# An antibody Fv against an X8 domain

The starting design is an antibody Fv, with a heavy chain (HC) and a light chain (LC), set against an X8 domain from Pentapetalae. Nothing here has been tested at the bench: every structure and every change in binding comes from a model.

Target: MLKDNNEVKTWCIAKPSSNETALSNNLQYACDNEMVDCGILEEGNACFCPNTLINHASIAMNLYYQANGHNYWDCDFMKSGLITISDPSYGDCKY

Starting design: VH: EVQLQQSGPELVKPGASVKISCKASGYTIIFKIFNWMKQSPEKSLEWIGEIDGDDGETTDNQKFKAKATLTVDKSSSTAYMQLKSLTSEDSAVYYCARDKFRYWGQGTSVTVSS VL: DIVLTQSPASLAVSLGQRATISCRASESVSEKNINYVQWYQQKPGQPPKVLIYAASNLKSGVPARFSGSGSGTDFSLNIHPVEEDDIAMYFCQQKLQVPITFGGGTKLEIK

This is the structural model for those sequences.
């Protein structure tokens, strides 16, 4: 099923090598998008923990990617984004 | 969740000035832009302007440029709006809001009485 | 300045029925397929509360009986089914162009 284009879901995540300046810019850019609701990243919501910049930026980048149509350029983020076919969800946090 | 606590009600005489505070508390991961609104007794909402909580840059509604001055204290996450030369037309509830208008303060009632 | 005209100014709807509130902009508030319109509910003595962002996206925690639609200059807020908790003022807002502007509001009542 993962090889069928029409059924393959993809996600955008932050590359582990991304620096804090890139992650901070990505978070602000994604959450500033009118189509994105970053409220799910607030304290008490399922995607808040772990409380790290890379976790929050990665989820925000995916929200942007999903809202804008899953185009490969929607996950570029100046080469700091990585498209994956493996569901990166964890615990109660659904990417 | 971001919580915005505004200063209490103001009863003032014409010609006076008031300074309203808006303190942000709680965690936020998005822009630190404070927006200010006026809601008059006739229920219309008017945008006064915005101020960046980090660098203090403003974008003002020209209608309020002479009336309102926006400032911010980054260290306390508090925005301020000073209204000067008050008249009865300035009697309203004033709101601050953050994060693309998603979080609003409780409002500050300003009453200008002769 | 972009003027937002809401209609009706007041609306009485029976419980369980549909309420529709219109917001018309004096010029387009859409850019690159994004609609810069936000809808608010305001109950007496409270600040406005966001219901809908980007004209049609439901804010997290808002009941699914609220929906928004439209593009360009014409936008609608829809409430179906109307419940007693929905008695409030409703405002539209455009965020495309400075100065940011709001509609004049619509009062919803239960008849």
């Amino acid at each position: 099923m993962l090889k069928d284009n029409n059924e393959v879901k993809t996600w955008c995540i932050a590359k582990p090598s991304s620096n804090e300046t890139a992650l901070s810019n990505n978070l602000q850019y994604a959450c500033d998008n009118e189509m994105v609701d970053c409220g799910i990243l607030e304290e008490g919501n399922a995607c808040f923990c772990p409380n790290t910049l890379i976790n929050h930026a990665s989820i925000a980048m995916n929200l942007y990617y999903q809202a804008n149509g899953h185009n490969y350029w929607d996950c570029d983020f100046m080469k700091s984004g990585l498209i994956t076919i493996s569901d990166p969800s964890y615990g109660d946090c659904k990417y | 969740e971001v919580q915005l606590q505004q200063s209490g009600p103001e009863l003032v005489k014409p010609g006076a000035s008031v300074k309203i505070s808006c303190k942000a508390s709680g965690y936020t991961i998005i822009f630190k832009i404070f927006n200010w609104m006026k809601q008059s007794p006739e229920k219309s909402l008017e945008w006064i302007g915005e101020i960046d909580g980090d660098d203090g840059e403003t974008t003002d509604n020209q209608k309020f440029k002479a009336k309102a001055t926006l400032t911010v204290d980054k260290s306390s996450s508090t925005a301020y709006m000073q209204l000067k030369s008050l008249t009865s037309e300035d009697s309203a509830v004033y709101y601050c809001a953050r994060d693309k208008f998603r979080y609003w303060g409780q409002g500050t009632s300003v009453t200008v009485s002769s | 300045d972009i003027v937002l005209t809401q209609s009706p100014a007041s609306l009485a709807v029976s419980l369980g029925q549909r309420a529709t509130i219109s917001c018309r902009a004096s010029e387009s508030v859409s850019e690159k397929n994004i609609n810069y319109v936000q809808w608010y509910q305001q109950k007496p003595g409270q600040p406005p509360k966001v219901l809908i962002y980007a004209a049609s996206n439901l804010k997290s925690g808002v009941p699914a009986r609220f929906s928004g639609s439209g593009s360009g200059t014409d936008f609608s807020l829809n409430i179906h089914p109307v419940e007693e908790d929905d008695i409030a003022m409703y405002f539209c807002q455009q965020k495309l162009q400075v100065p940011i502007t709001f509609g004049g509001g619509t009062k919803l009542e239960i008849k």

Numbering runs sequentially along each chain. Binder residues carry HC or LC; all others are the target's.

The Fv sits across a helix and an acidic loop. In CDR-H1, HC Ile29, HC Ile30 and HC Phe31 rest against Leu27, Cys31, Asp32 and Cys38. In CDR-H3, HC Lys100 and HC Arg102 hydrogen-bond to the target's backbone, HC Arg102 pairs with Asp37, and HC Tyr103 bonds to Glu42. The LC covers Glu34, Met35 and Asp37. This design is the current lead until a round improves on it.

## The LC face and the base of CDR-H3

Round 1. How is binding affected by leucine in place of HC Ile29, glycine in place of HC Tyr103 and arginine in place of LC Tyr53?

Prediction: It weakens. The old side chains touch Leu27, Glu42, and Met35 with Asp37, respectively. The variant cannot be placed with confidence, so its contacts are unknown.

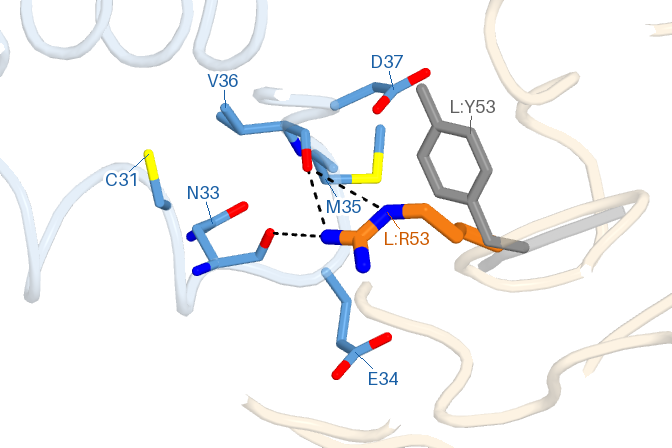
Arginine in place of LC Tyr53 near Glu34, Met35 and Asp37, with the old side chain gray, the new one orange and target residues blue. These views use one predicted model apiece and draw its polar contacts as dashes; only those that persist from model to model count as bonds in the text.

Round 2. Does affinity improve with aspartate in place of both HC Tyr103 and LC Tyr53, and glutamate in place of LC Gln38?

Prediction: No, it is much poorer, and again the pose is uncertain. These positions start out beside Glu42, Asp37 and Glu34, so repulsion between acids is a plausible cause.

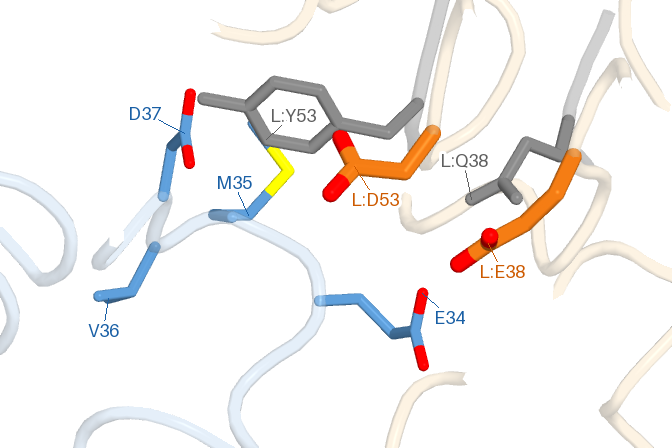
Aspartate in place of LC Tyr53 and glutamate in place of LC Gln38, with Glu34, Met35, Val36 and Asp37.

## CDR-H2 and CDR-L1

Round 3. Does isoleucine in place of both HC Thr58 and LC Ser30 help or harm binding?

Prediction: Neither, really. These positions make no lasting contact with the target before or after, and the lead stays.

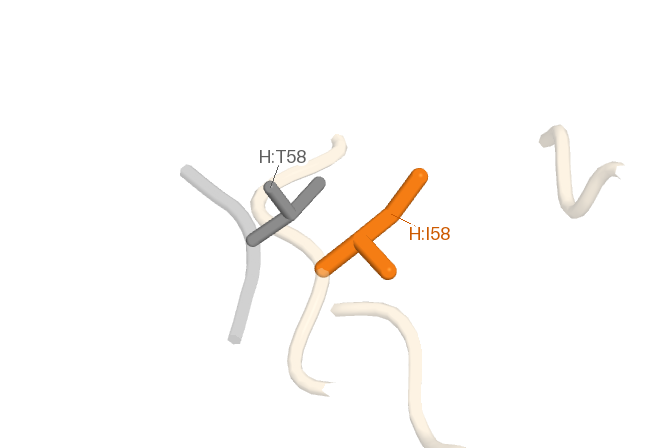
Isoleucine in place of HC Thr58, with no target residue close enough to draw.

Round 4. What does leucine in place of HC Gly53 do to binding strength?

Prediction: It increases, making this the current lead. Neither residue holds a contact with the target, so the effect is probably indirect, perhaps through loop shape. HC Phe31 moves from Asp32 onto Cys38 and Glu42. HC Arg102 gains a bond to the Glu34 backbone but loses its Asp37 salt bridge, and HC Tyr103 loses its hydrogen bond to Glu42.

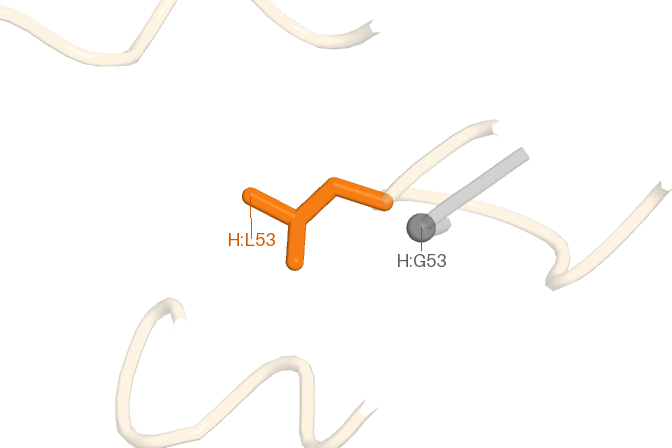
Leucine in place of HC Gly53, with no target residue within drawing range.

Round 5. Does leucine in place of LC Gln38 give better affinity than the current lead?

Prediction: No, poorer. The glutamine grazes Glu34, while leucine makes no steady contact. HC Arg102 swaps its salt bridge from Glu34 to Asp37, and LC Lys59 loses Asp37. A polar side chain here may help organize the surrounding charges.

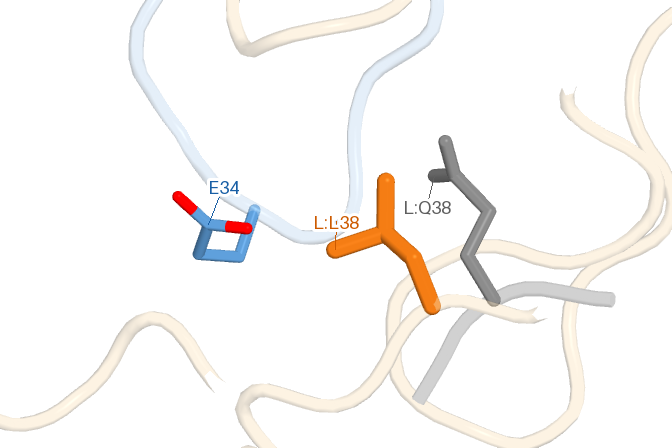
Leucine in place of LC Gln38, with Glu34.

## In and around CDR-H3

Round 6. Is binding helped or harmed by glycine in place of HC Lys32, serine in place of HC Asp99 and histidine in place of HC Tyr103?

Prediction: Harmed. Serine removes an acid near Asp37 and Glu42, but it only brushes Asp32. Histidine sits more loosely on Glu42 than tyrosine, and glycine, like lysine, just reaches Gln28. The pose shifts, taking HC Ile30 off Leu27 and Cys31, and HC Phe31 off Cys38. That lost packing may outweigh any relief from repulsion.

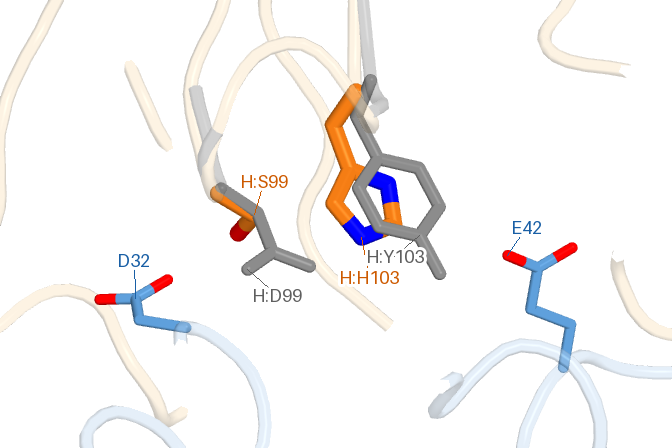
Histidine in place of HC Tyr103 and serine in place of HC Asp99, with Asp32 and Glu42, the old binder overlaid on the new pose.

Round 7. How does binding respond to serine in place of HC Thr28 and asparagine in place of HC Asp99?

Prediction: It strengthens, and both mutations enter the lead. HC position 28 stays out of contact. Where aspartate faced the like charges of Asp37 and Glu42, the similarly sized, neutral asparagine hydrogen-bonds to Asp37, and HC Arg102 regains its bridge to that residue. This looks the likelier cause, though neither mutation is tried alone.

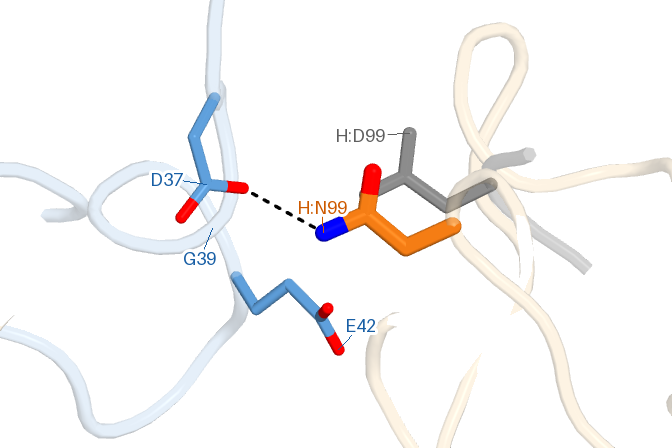
Asparagine in place of HC Asp99, with Asp37, Gly39 and Glu42.

Round 8. Is affinity better with methionine in place of HC Phe101, isoleucine in place of LC Ser30 and histidine in place of LC Ile100?

Prediction: Yes, and all three are carried forward. None of these positions steadily touches the target in either design, so the contacts do not explain the gain.

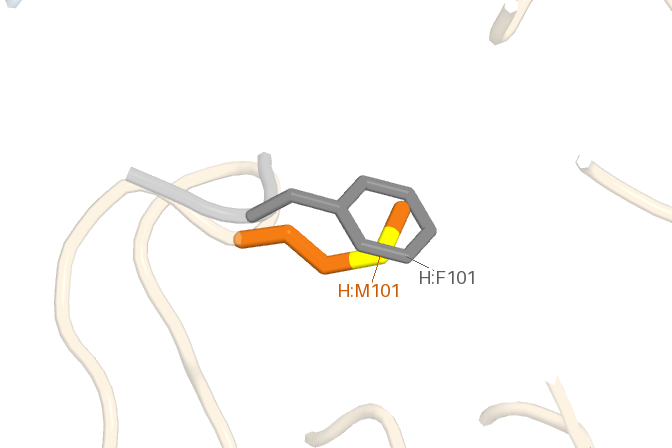
Methionine in place of HC Phe101, with no target residue near enough to show.

Round 9. Do arginine in place of HC Tyr103 and aspartate in place of LC Lys95 help or harm?

Prediction: Neither, and the lead is unchanged. Arginine turns a faint touch on Glu42 into a salt bridge, while aspartate turns a salt bridge with Glu34 into a meeting of like charges. LC Gln38 gains a bond to Glu34, but HC Lys100 and LC Asn57 lose backbone bonds. Gains and losses may cancel.

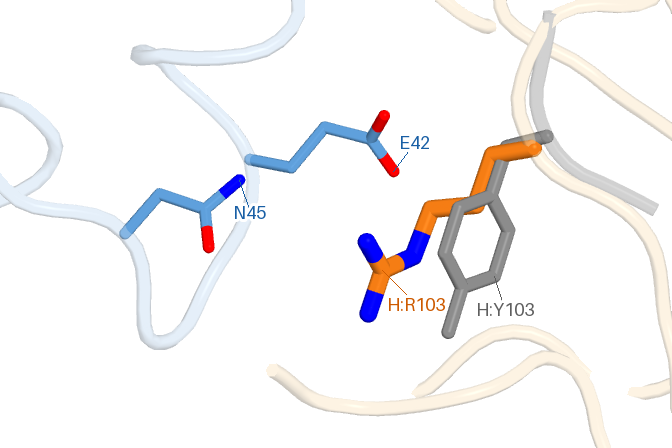
Arginine in place of HC Tyr103, with Glu42 and Asn45.

## CDR-H1 and the residues facing the acidic loop

Round 10. What is the effect on binding of tyrosine in place of HC Phe31 and alanine in place of LC Tyr53?

Prediction: It decreases. The new tyrosine leaves Glu42 and bonds to the backbone of Cys31 and Cys38. Alanine, however, is too short to cover Met35 and Asp37 as the old ring does, and HC Arg102 loses its salt bridges to Glu34 and Asp37.

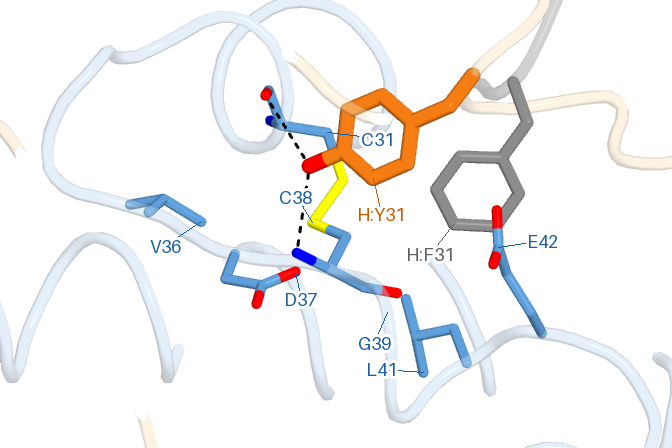
Tyrosine in place of HC Phe31, with Cys31, Cys38, Leu41 and Glu42.

Round 11. Does affinity rise with proline in place of HC Phe31, threonine in place of LC Ile34 and arginine in place of LC Tyr36?

Prediction: No, it falls sharply. Threonine keeps the packing on Glu34 and Met35, and arginine adds a salt bridge to the existing Glu34 contact. But proline lies against Gln28, away from Cys38 and Glu42, and Asp37 loses its bonds with HC Asn99 and HC Arg102. The added charge pair apparently cannot compensate.

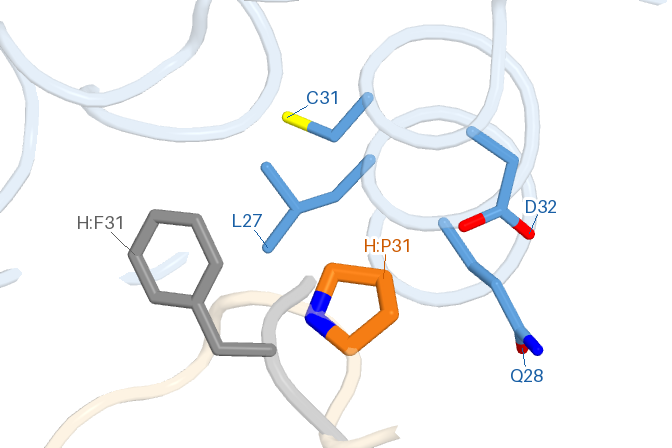
Proline in place of HC Phe31, with Leu27, Gln28, Cys31 and Asp32, the old binder overlaid on the new pose.

Round 12. Does phenylalanine in place of HC Tyr103 help or harm binding?

Prediction: It makes little difference, and tyrosine stays. Both rings only skim Glu42, suggesting that the hydroxyl contributes little in the current lead.

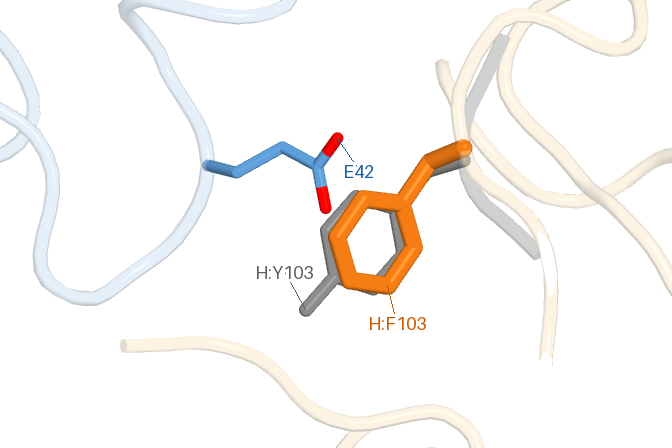
Phenylalanine in place of HC Tyr103, with Glu42.

Round 13. How does binding change with leucine in place of both HC Phe31 and LC Tyr53?

Prediction: It weakens. The HC leucine still packs against Cys38 and Glu42, but the LC leucine hardly reaches Met35 and Asp37. HC Arg102 loses its Asp37 bridge, and HC Ile29 leaves Gln28. A broad ring may suit the LC position better than a branched chain.

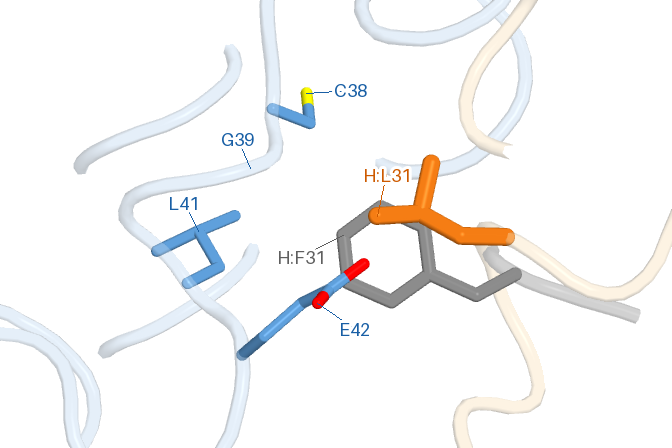
Leucine in place of HC Phe31, with Cys38, Gly39, Leu41 and Glu42.

Round 14. Is affinity improved by leucine in place of HC Phe31, threonine in place of HC Arg102 and arginine in place of LC Tyr53?

Prediction: No, it is far poorer. The LC arginine pairs with Asp37 but gives up Met35, and this time the leucine has no stable contact. Threonine replaces none of the bonds from HC Arg102 to Glu34, Val36 and Asp37, which is probably a major part of the loss.

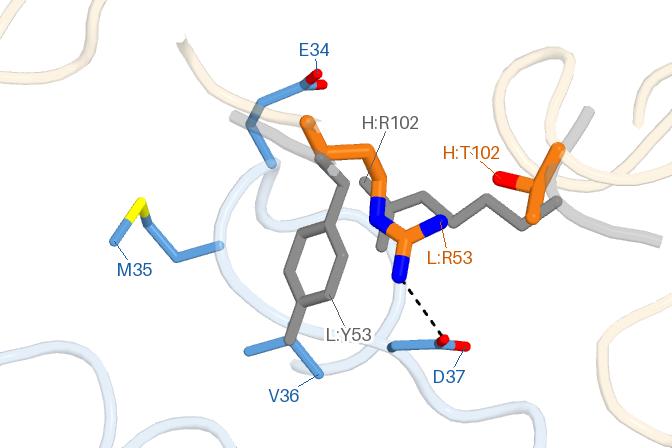
Arginine in place of LC Tyr53 and threonine in place of HC Arg102, with Glu34, Met35, Val36 and Asp37.

Round 15. Do leucine in place of HC Phe31 and histidine in place of LC Tyr53 help or harm?

Prediction: They harm binding. Leucine retains Cys38 and Glu42. Histidine keeps Met35 and bonds to the Glu34 backbone, but no longer covers Asp37, whose bridge to HC Arg102 also goes. Tyrosine may support that bridge, although the accompanying leucine could share the blame.

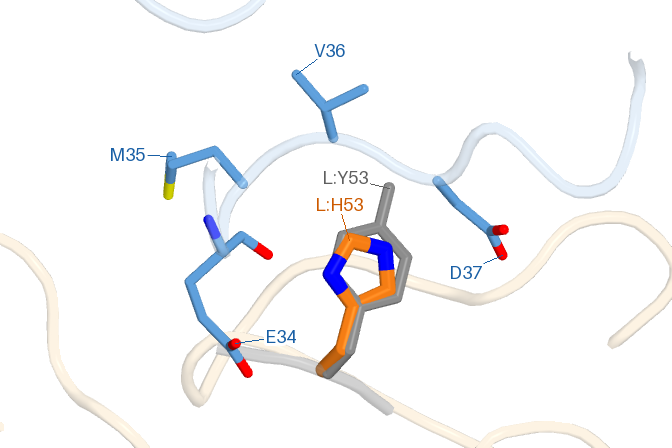
Histidine in place of LC Tyr53, with Glu34, Met35, Val36 and Asp37.

## The HC loops along the helix

Round 16. What impact does tyrosine in place of HC Asn99 have on binding?

Prediction: Essentially none, so asparagine stays. Tyrosine trades the Asp37 hydrogen bond for bonds to the backbone of Cys31, Val36 and Cys38, and packs around them. HC Phe31 loses Cys38, so the rings may compete for one patch.

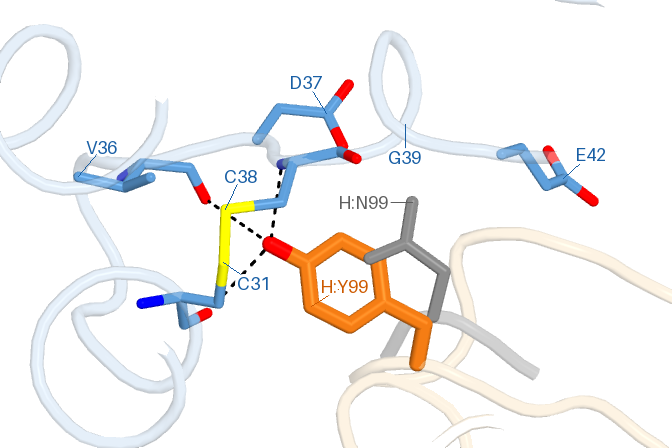
Tyrosine in place of HC Asn99, with Cys31, Val36, Asp37 and Cys38.

Round 17. Do phenylalanine in place of HC Ile29 and threonine in place of HC Ile30 give better affinity?

Prediction: No, about equal, and the lead stands. Phenylalanine trades packing on Leu27 and Gln28 for Asn51, Thr52 and Leu53. Threonine keeps Leu27 and Cys31, while Leu41 passes to HC Phe31. Both new residues bond to Gln28 through their backbones. The contacts seem redistributed without net benefit.

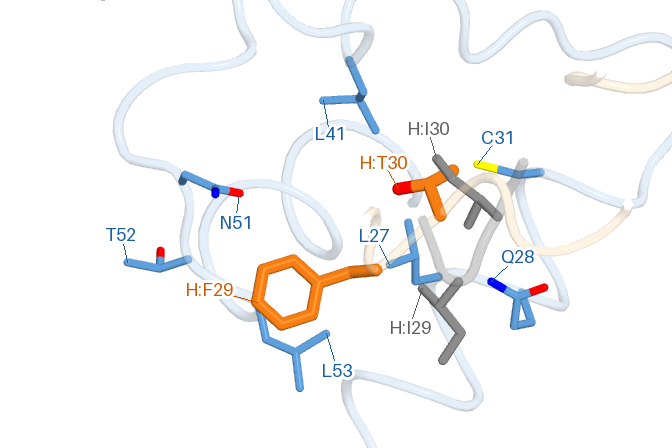
Phenylalanine in place of HC Ile29 and threonine in place of HC Ile30, with Leu27, Gln28, Cys31, Leu41 and Leu53.

## What the target asks of a binder

The best design is the lead from round 8, combining the mutations of rounds 4, 7 and 8. Its interface is modelled with confidence, and it is predicted to bind far better than the start.

Final design: VH: EVQLQQSGPELVKPGASVKISCKASGYSIIFKIFNWMKQSPEKSLEWIGEIDLDDGETTDNQKFKAKATLTVDKSSSTAYMQLKSLTSEDSAVYYCARNKMRYWGQGTSVTVSS VL: DIVLTQSPASLAVSLGQRATISCRASESVIEKNINYVQWYQQKPGQPPKVLIYAASNLKSGVPARFSGSGSGTDFSLNIHPVEEDDIAMYFCQQKLQVPHTFGGGTKLEIK

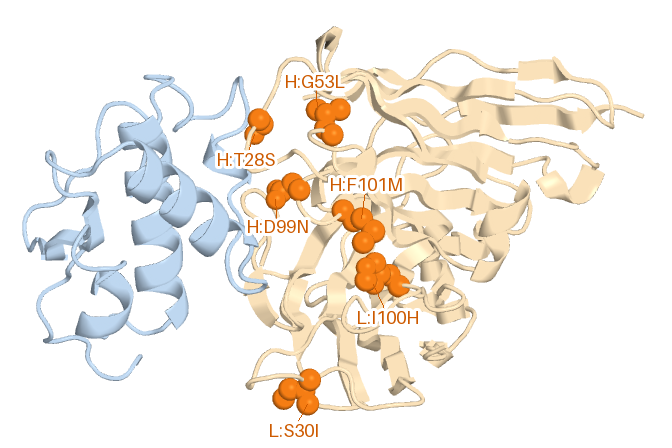
The final complex, with the target pale blue, the binder pale orange and side chains that differ from the start as orange spheres.

The predictions favor positive charges and hydrogen-bond donors facing the acidic loop. HC Arg102 pairs with Glu34 and Asp37, supported by LC Lys95 and LC Lys59 respectively, while HC Arg98 pairs with Glu42 and HC Lys100 holds the backbone. HC position 99 suits a neutral donor, either asparagine or tyrosine, and LC position 38 prefers glutamine to leucine.

They also favor nonpolar packing beside these charges: HC Ile29 and HC Ile30 around Leu27, HC Phe31 on Cys38 and Glu42, and LC Tyr53 across Met35 and Asp37. Every variant replacing either of those rings fares worse, though always with other mutations present. HC positions 29, 30 and 103 tolerate some change, and residues outside the contact surface can matter too.

The predictions argue against crowding acids near the target's own, shortening HC Arg102, or giving up established packing for a new salt bridge.